User: The target is the putative HNH nuclease YajD: MPIFIQRAQYLRGELMPIYKRCSRCGKRIQTGSRCPCQKERHREYDRYSRDNKSKKFYDSAEWQRIRENVLDMDQYIDVYMYMTEGVVIRADTVHHVIPLRDDWNKRNDPDNLMSLNHDTHSKIEQIYKTDKGKIQIELQKMLNEYRELVRQGAV

The starting design is a 67-residue minibinder: EETEEERLRRAARRAIRRLRRYFRDTGKDKGDITFARAVARIFVRQFGGFPEIAREFKEEIRELLAR

Folding the sequences together gives this model.
């Protein structure tokens, strides 16, 4: 079966609505849009919360460079959908398999960073709420296998 | 009944139409180009045994990316 097909079919959806997570409030926003909560509070919350540390990280030039490198490494393909369903969907976000809160030292480690489409990322985050340990193991194995396929020229 | 060759050729045409429409609607940033090249590699692997389909598909992708 062709891997890229109109059935993956995210013809408009997967290719048009791109979201990112607001580091301050945690909700999805369209790429290129500013989250209202970030604008209105300006810098007040940044001084007093753990969300300030995460916001500073996600806003950093270092993170943006690492994010772009990981997307390139994964060929801008949603690793989860490719490995689980054989569906080729454009990736637009980078997921921390081990979250920042759980291990800050892995924040820029490519082995902890997985390219996903934003819809896939939302689905996976729901699973993290109920079965975090199992999903982390599955994602790490999946990521390792995908990158081996890329190294072999299969992707 | 459709042959394997006919099925693959139809899939290749569909993929090209989808990519062409995608680039018409969104433009060609670096990520889009990287993704399209990866799509091309994945599809070419599906054309084993049908080198004419693979050649035609690669040429269509090259033309699409050159614009």

How does it sit?

Reply: All structures and binding outcomes here are computed, not measured. The binder lays its second helix across target loops. Binder F35 packs against target Y76, I77, V88, I89 and R90, with binder T34, A38 and I42 extending the patch. At one end, binder K30 forms a salt bridge with target D72, and binder D29 and D32 pair with target R90. At the other, binder R41 and R45 hold the target's C-terminal backbone.

User: Does a candidate with K30E and F35R bind more tightly? These swaps replace the bridge to target D72 and the central ring.

Reply: No, predicted binding is far weaker, with no reliable placement. Glutamate may repel target D72, and arginine probably suits the nonpolar patch poorly.

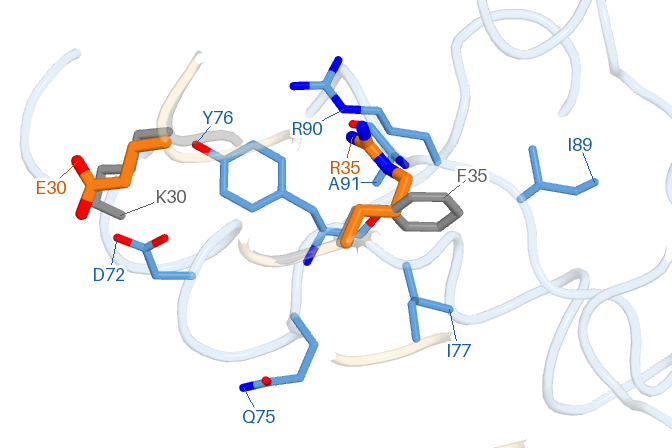
K30E and F35R overlaid on the earlier pose near target D72, Y76 and R90, with old side chains gray, new ones orange and target residues blue. Only one of the repeated predictions is pictured each time, with dashes for its possible hydrogen bonds; a bond that most other predictions lack is treated as absent in the text.

User: What happens with A15P, L19K and Q46N, where no original residue steadily touches the target?

Reply: Predicted binding drops sharply, and no clear pose emerges. Proline and a lost leucine may destabilize the binder's first helix.

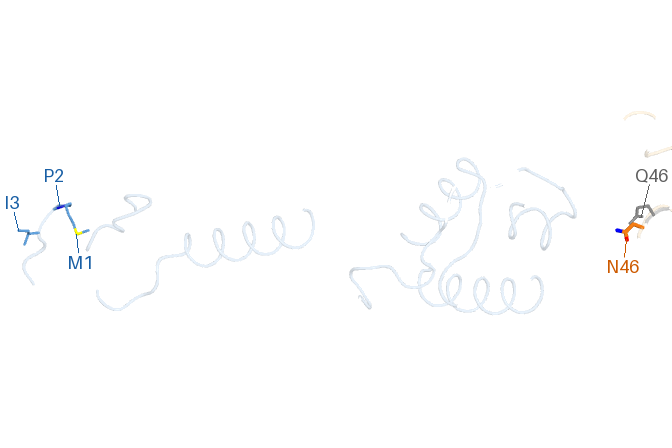
Q46N beside target M1, P2 and I3.

User: Would K30R, G31P and D32T beat the start? Binder K30 and D32 make salt bridges, while G31 grazes target Y76 and R90.

Reply: Most likely, yes, by prediction, so this becomes the current lead. The pose shifts: binder R30 bridges to target D72, P31 rests against target Y76, and T32 hydrogen-bonds to target R90. That arginine gains packing from binder Y22 and loses its bridge to binder D29. Proline may steady the start of the helix, though no swap can be credited alone.

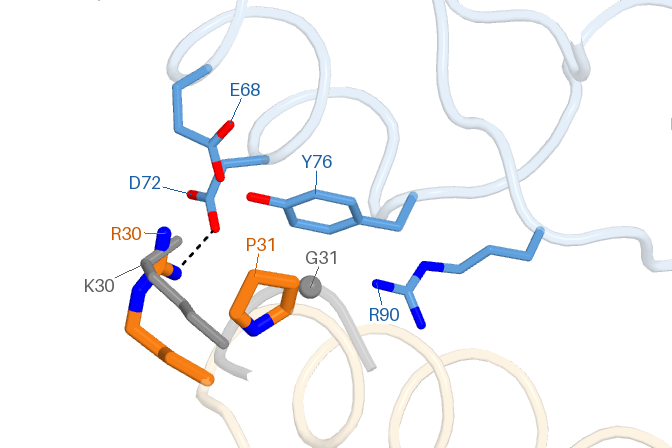
K30R and G31P with target D72, Y76 and R90.

User: Do P31W and I42L help or harm? The proline touches target Y76, and the isoleucine target Y82, V88 and V155.

Reply: They harm predicted binding badly, leaving the placement uncertain. Tryptophan may be too bulky, or leucine the wrong shape.

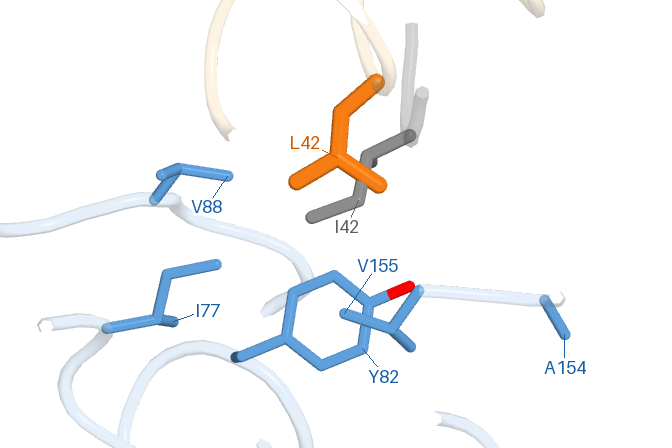
I42L among target Y82, V88 and V155.

User: Do R18A and F35Y tighten binding over the current lead? Binder R18 brushes target V88 and I89, while F35 fills the central patch.

Reply: Yes, modelled binding is tighter, and both swaps carry forward. Binder A18 makes no steady contact, while Y35 keeps the ring's packing and adds hydrogen bonds to the backbone of target V88 and R90. Those bonds plausibly explain the gain, though R18A may contribute. Binder Y22 stops packing against target R90 but has a hydrogen bond to it.

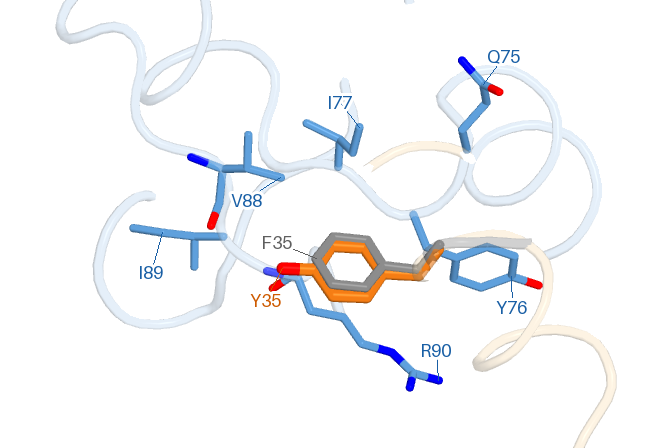
F35Y with target Y76, V88 and R90.

User: What follows from T26Y and Y35S? The threonine skims target R90, and the tyrosine makes those backbone bonds.

Reply: Computed binding falls steeply, with no dependable pose. Serine keeps a hydroxyl but probably lacks the ring's reach and packing surface.

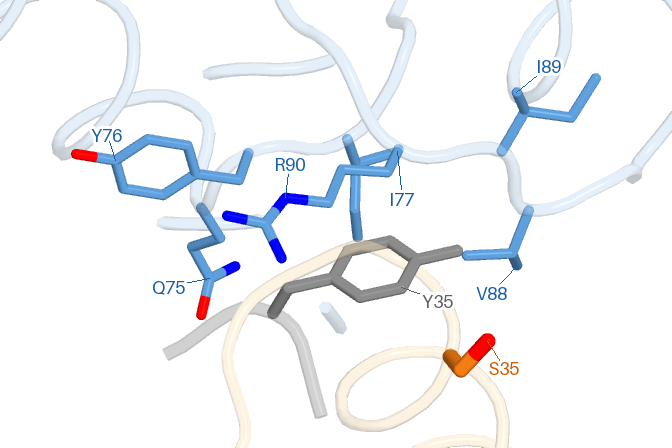
Y35S overlaid on the earlier pose near target Y76, V88 and R90.

User: Would P31V and I42M beat the current lead? They alter the contacts with target Y76 and with target Y82, V88 and V155.

Reply: Probably not; the candidate is predicted to fall far short, without a settled position. Both swaps stay nonpolar, suggesting that shape matters at one or both sites.

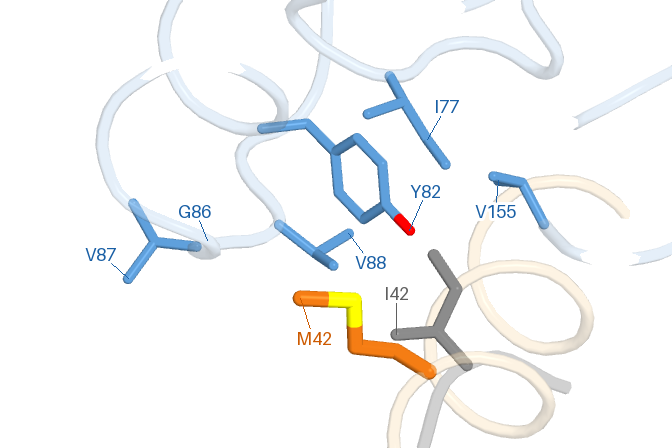
I42M near target Y82, V88 and V155.

User: Plainly, do T26Q and P31Y help? The threonine hardly reaches target R90, and the proline leans on target Y76.

Reply: They do severe predicted harm, and the docking is unresolved. Losing proline's compact, rigid ring may be responsible.

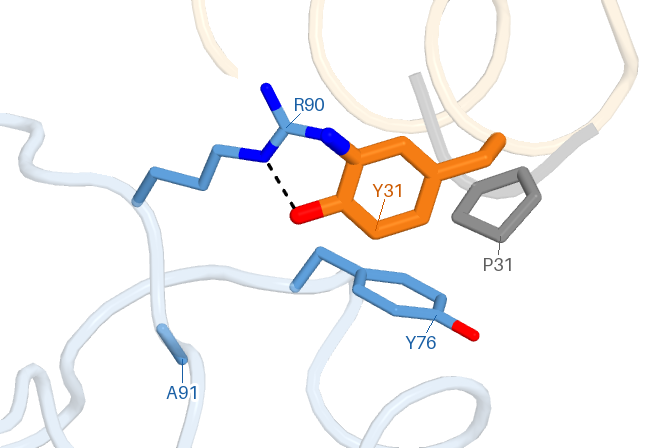
P31Y beside target Y76 and R90.

User: Is binding tighter with T32R and V39L? Binder T32 hydrogen-bonds to target R90, and V39 just reaches target V88.

Reply: No, it is predicted to be much weaker. Binder L39 packs against target V88, but R32 puts positive charge beside target R90, whose backbone bond to binder Y35 disappears. Repulsion is the likely problem.

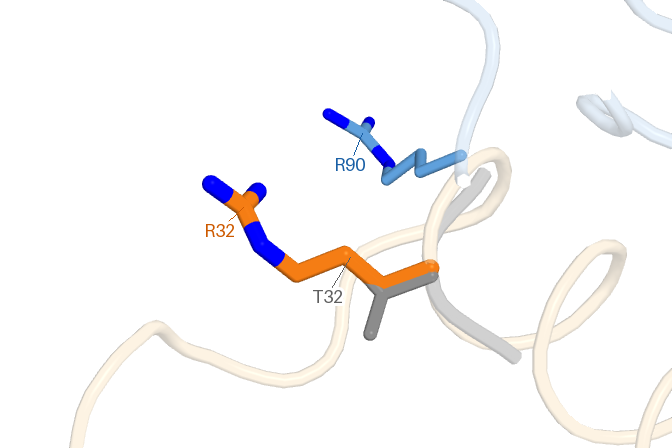
T32R beside target R90.

User: Suppose I introduce R30K and T34W, changing the bridge to target D72 and the packing against target Q75 and Y76?

Reply: Expected binding decreases greatly, with no trustworthy arrangement. Lysine makes that bridge in the starting design, so tryptophan's bulk is the stronger suspect.

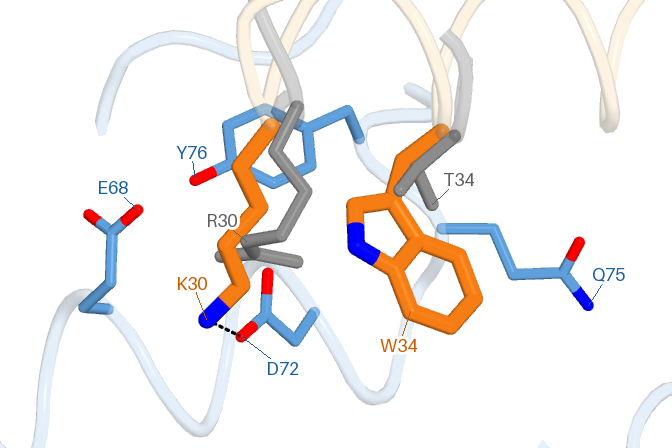
R30K and T34W with target D72, Q75 and Y76.

User: Would R21K and Y35R outdo the current lead? Binder R21 has no lasting contact, while Y35 occupies the central patch.

Reply: Probably not; the prediction is far worse and gives no firm pose. Arginine likely fits poorly where a ring lies against target R90.

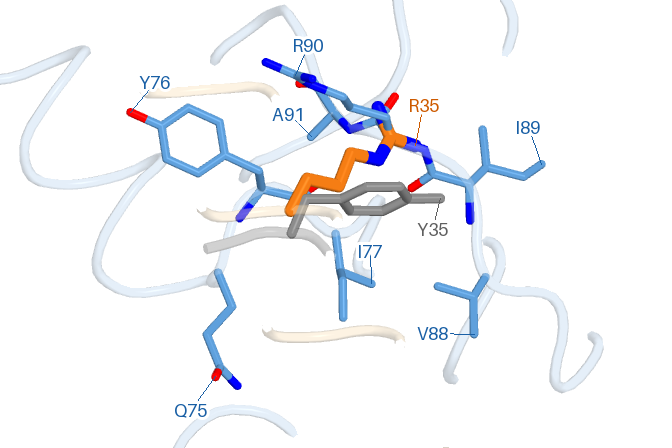
Y35R overlaid on the earlier pose near target I77, V88 and R90.

User: Do T34D, R41F and I42V help or harm? The threonine touches target Q75 and Y76, the arginine hydrogen-bonds to target Q75 and V155, and the isoleucine meets target Y82, V88 and V155.

Reply: They harm modelled binding greatly, and the binder finds no definite seat. Phenylalanine cannot replace arginine's hydrogen bonds, and the other swaps may weaken packing.

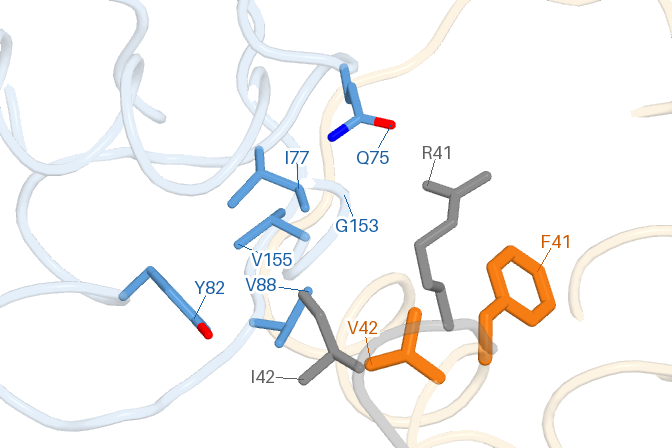
R41F and I42V overlaid on the earlier pose near target Q75, Y82 and V155.

User: Do D29V and A38H strengthen binding? Binder D29 now only grazes target R90, and A38 sits against target Q75.

Reply: No, computed binding is far weaker and the pose doubtful. Histidine may not fit where alanine does.

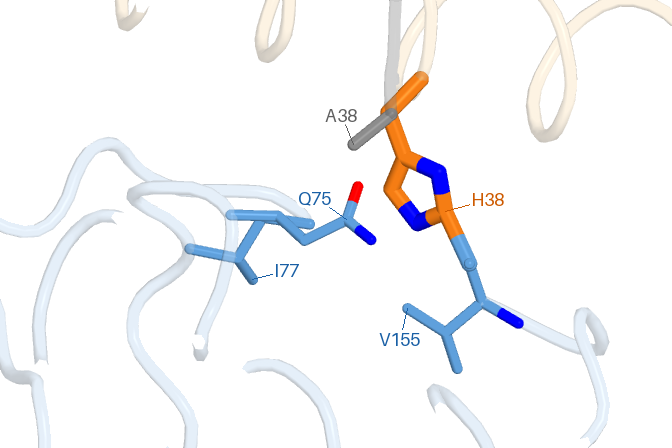
A38H near target Q75, I77 and V155.

User: What happens with R30K, Y35E and A38I, at the contacts with target D72, the central patch and target Q75?

Reply: Predicted binding plunges, with no convincing placement. Glutamate replaces the ring with a charge, and isoleucine may crowd the target loop.

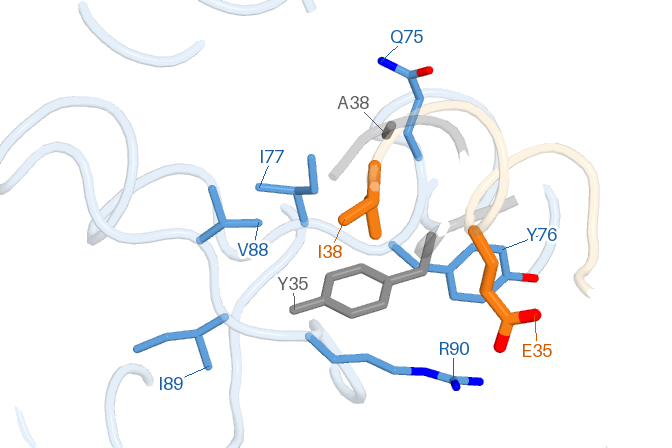
Y35E and A38I overlaid on the earlier pose near target Q75, Y76 and V88.

User: Would Y22K, T32N and R45A beat the current lead? Binder Y22 and T32 hydrogen-bond to target R90, and R45 holds target A154.

Reply: Probably not; it is expected to fall short. Binder N32 keeps its bond, but K22 brings like charge near target R90, whose backbone bond to binder Y35 is lost. Binder A45 releases target A154. Repulsion and lost contacts probably both matter.

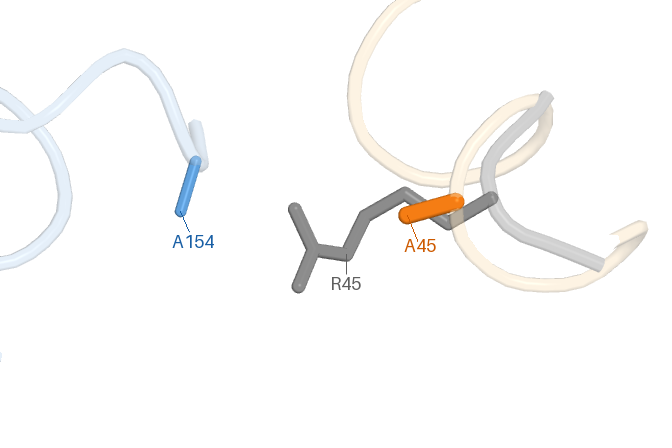
R45A beside target A154.

User: Are T34A and A38K helpful or harmful? Both original residues touch target Q75, and the threonine also meets target Y76.

Reply: Very harmful in the prediction, which yields no secure pose. Alanine offers less packing at binder position 34, and lysine may overfill position 38.

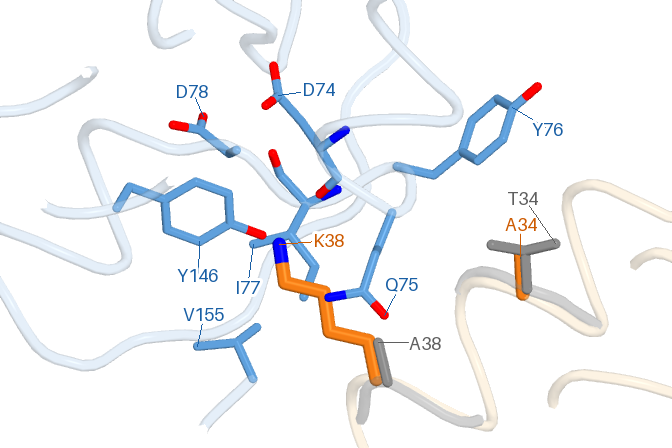
T34A and A38K overlaid on the earlier pose near target Q75, Y76 and I77.

User: Does a candidate with F23L and V39T bind more tightly? Binder F23 has no steady target contact, and V39 lightly touches target V88.

Reply: Yes, predicted binding is tighter, and both swaps are kept. Binder T39 now packs against target V88, while L23 still makes no steady contact. The closer packing may help, but the contacts cannot tell us what F23L contributes.

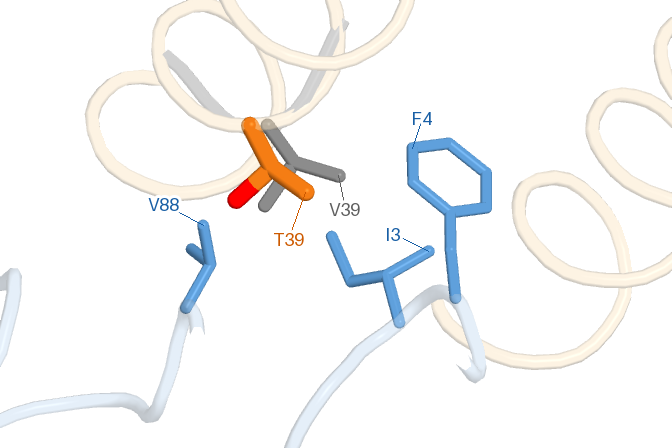
V39T, with the old binder overlaid on the new pose, near target I3, F4 and V88.

User: Which design is best overall?

Reply: The one carrying R18A, F23L, K30R, G31P, D32T, F35Y and V39T: EETEEERLRRAARRAIRALRRYLRDTGKDRPTITYARATARIFVRQFGGFPEIAREFKEEIRELLAR

Its predicted binding is far better than the start's, and its interface is modelled with confidence.

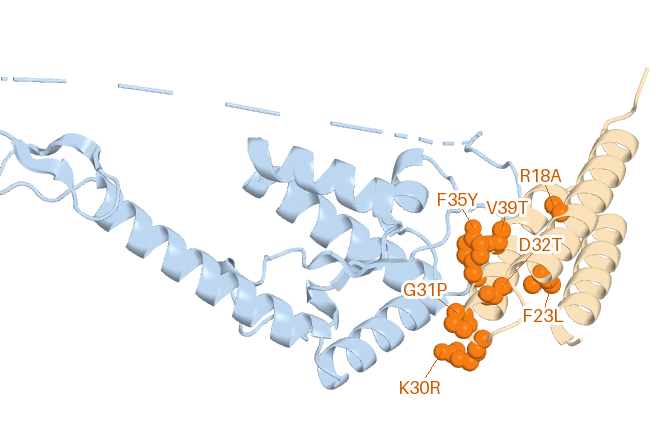
The final complex, with the target pale blue, the binder pale orange and side chains that differ from the start as orange spheres.

User: What does this target want from a binder?

Reply: The predictions favor a helix centred on binder Y35, whose ring packs against the target loops while its hydroxyl can bond to their backbone. Around it they favor compact binder residues at P31, T34, A38 and T39, plus a nonpolar, branched I42. Binder R30 pairs with target D72, neutral Y22 and T32 hydrogen-bond to target R90, and binder R41 and R45 hold target Q75, Y82 and the C-terminus.

They argue against positive charge beside target R90, losing the ring at binder position 35, adding bulk at 34 or 38, and replacing P31 or I42. Because every candidate combines swaps, each single-position preference remains an inference.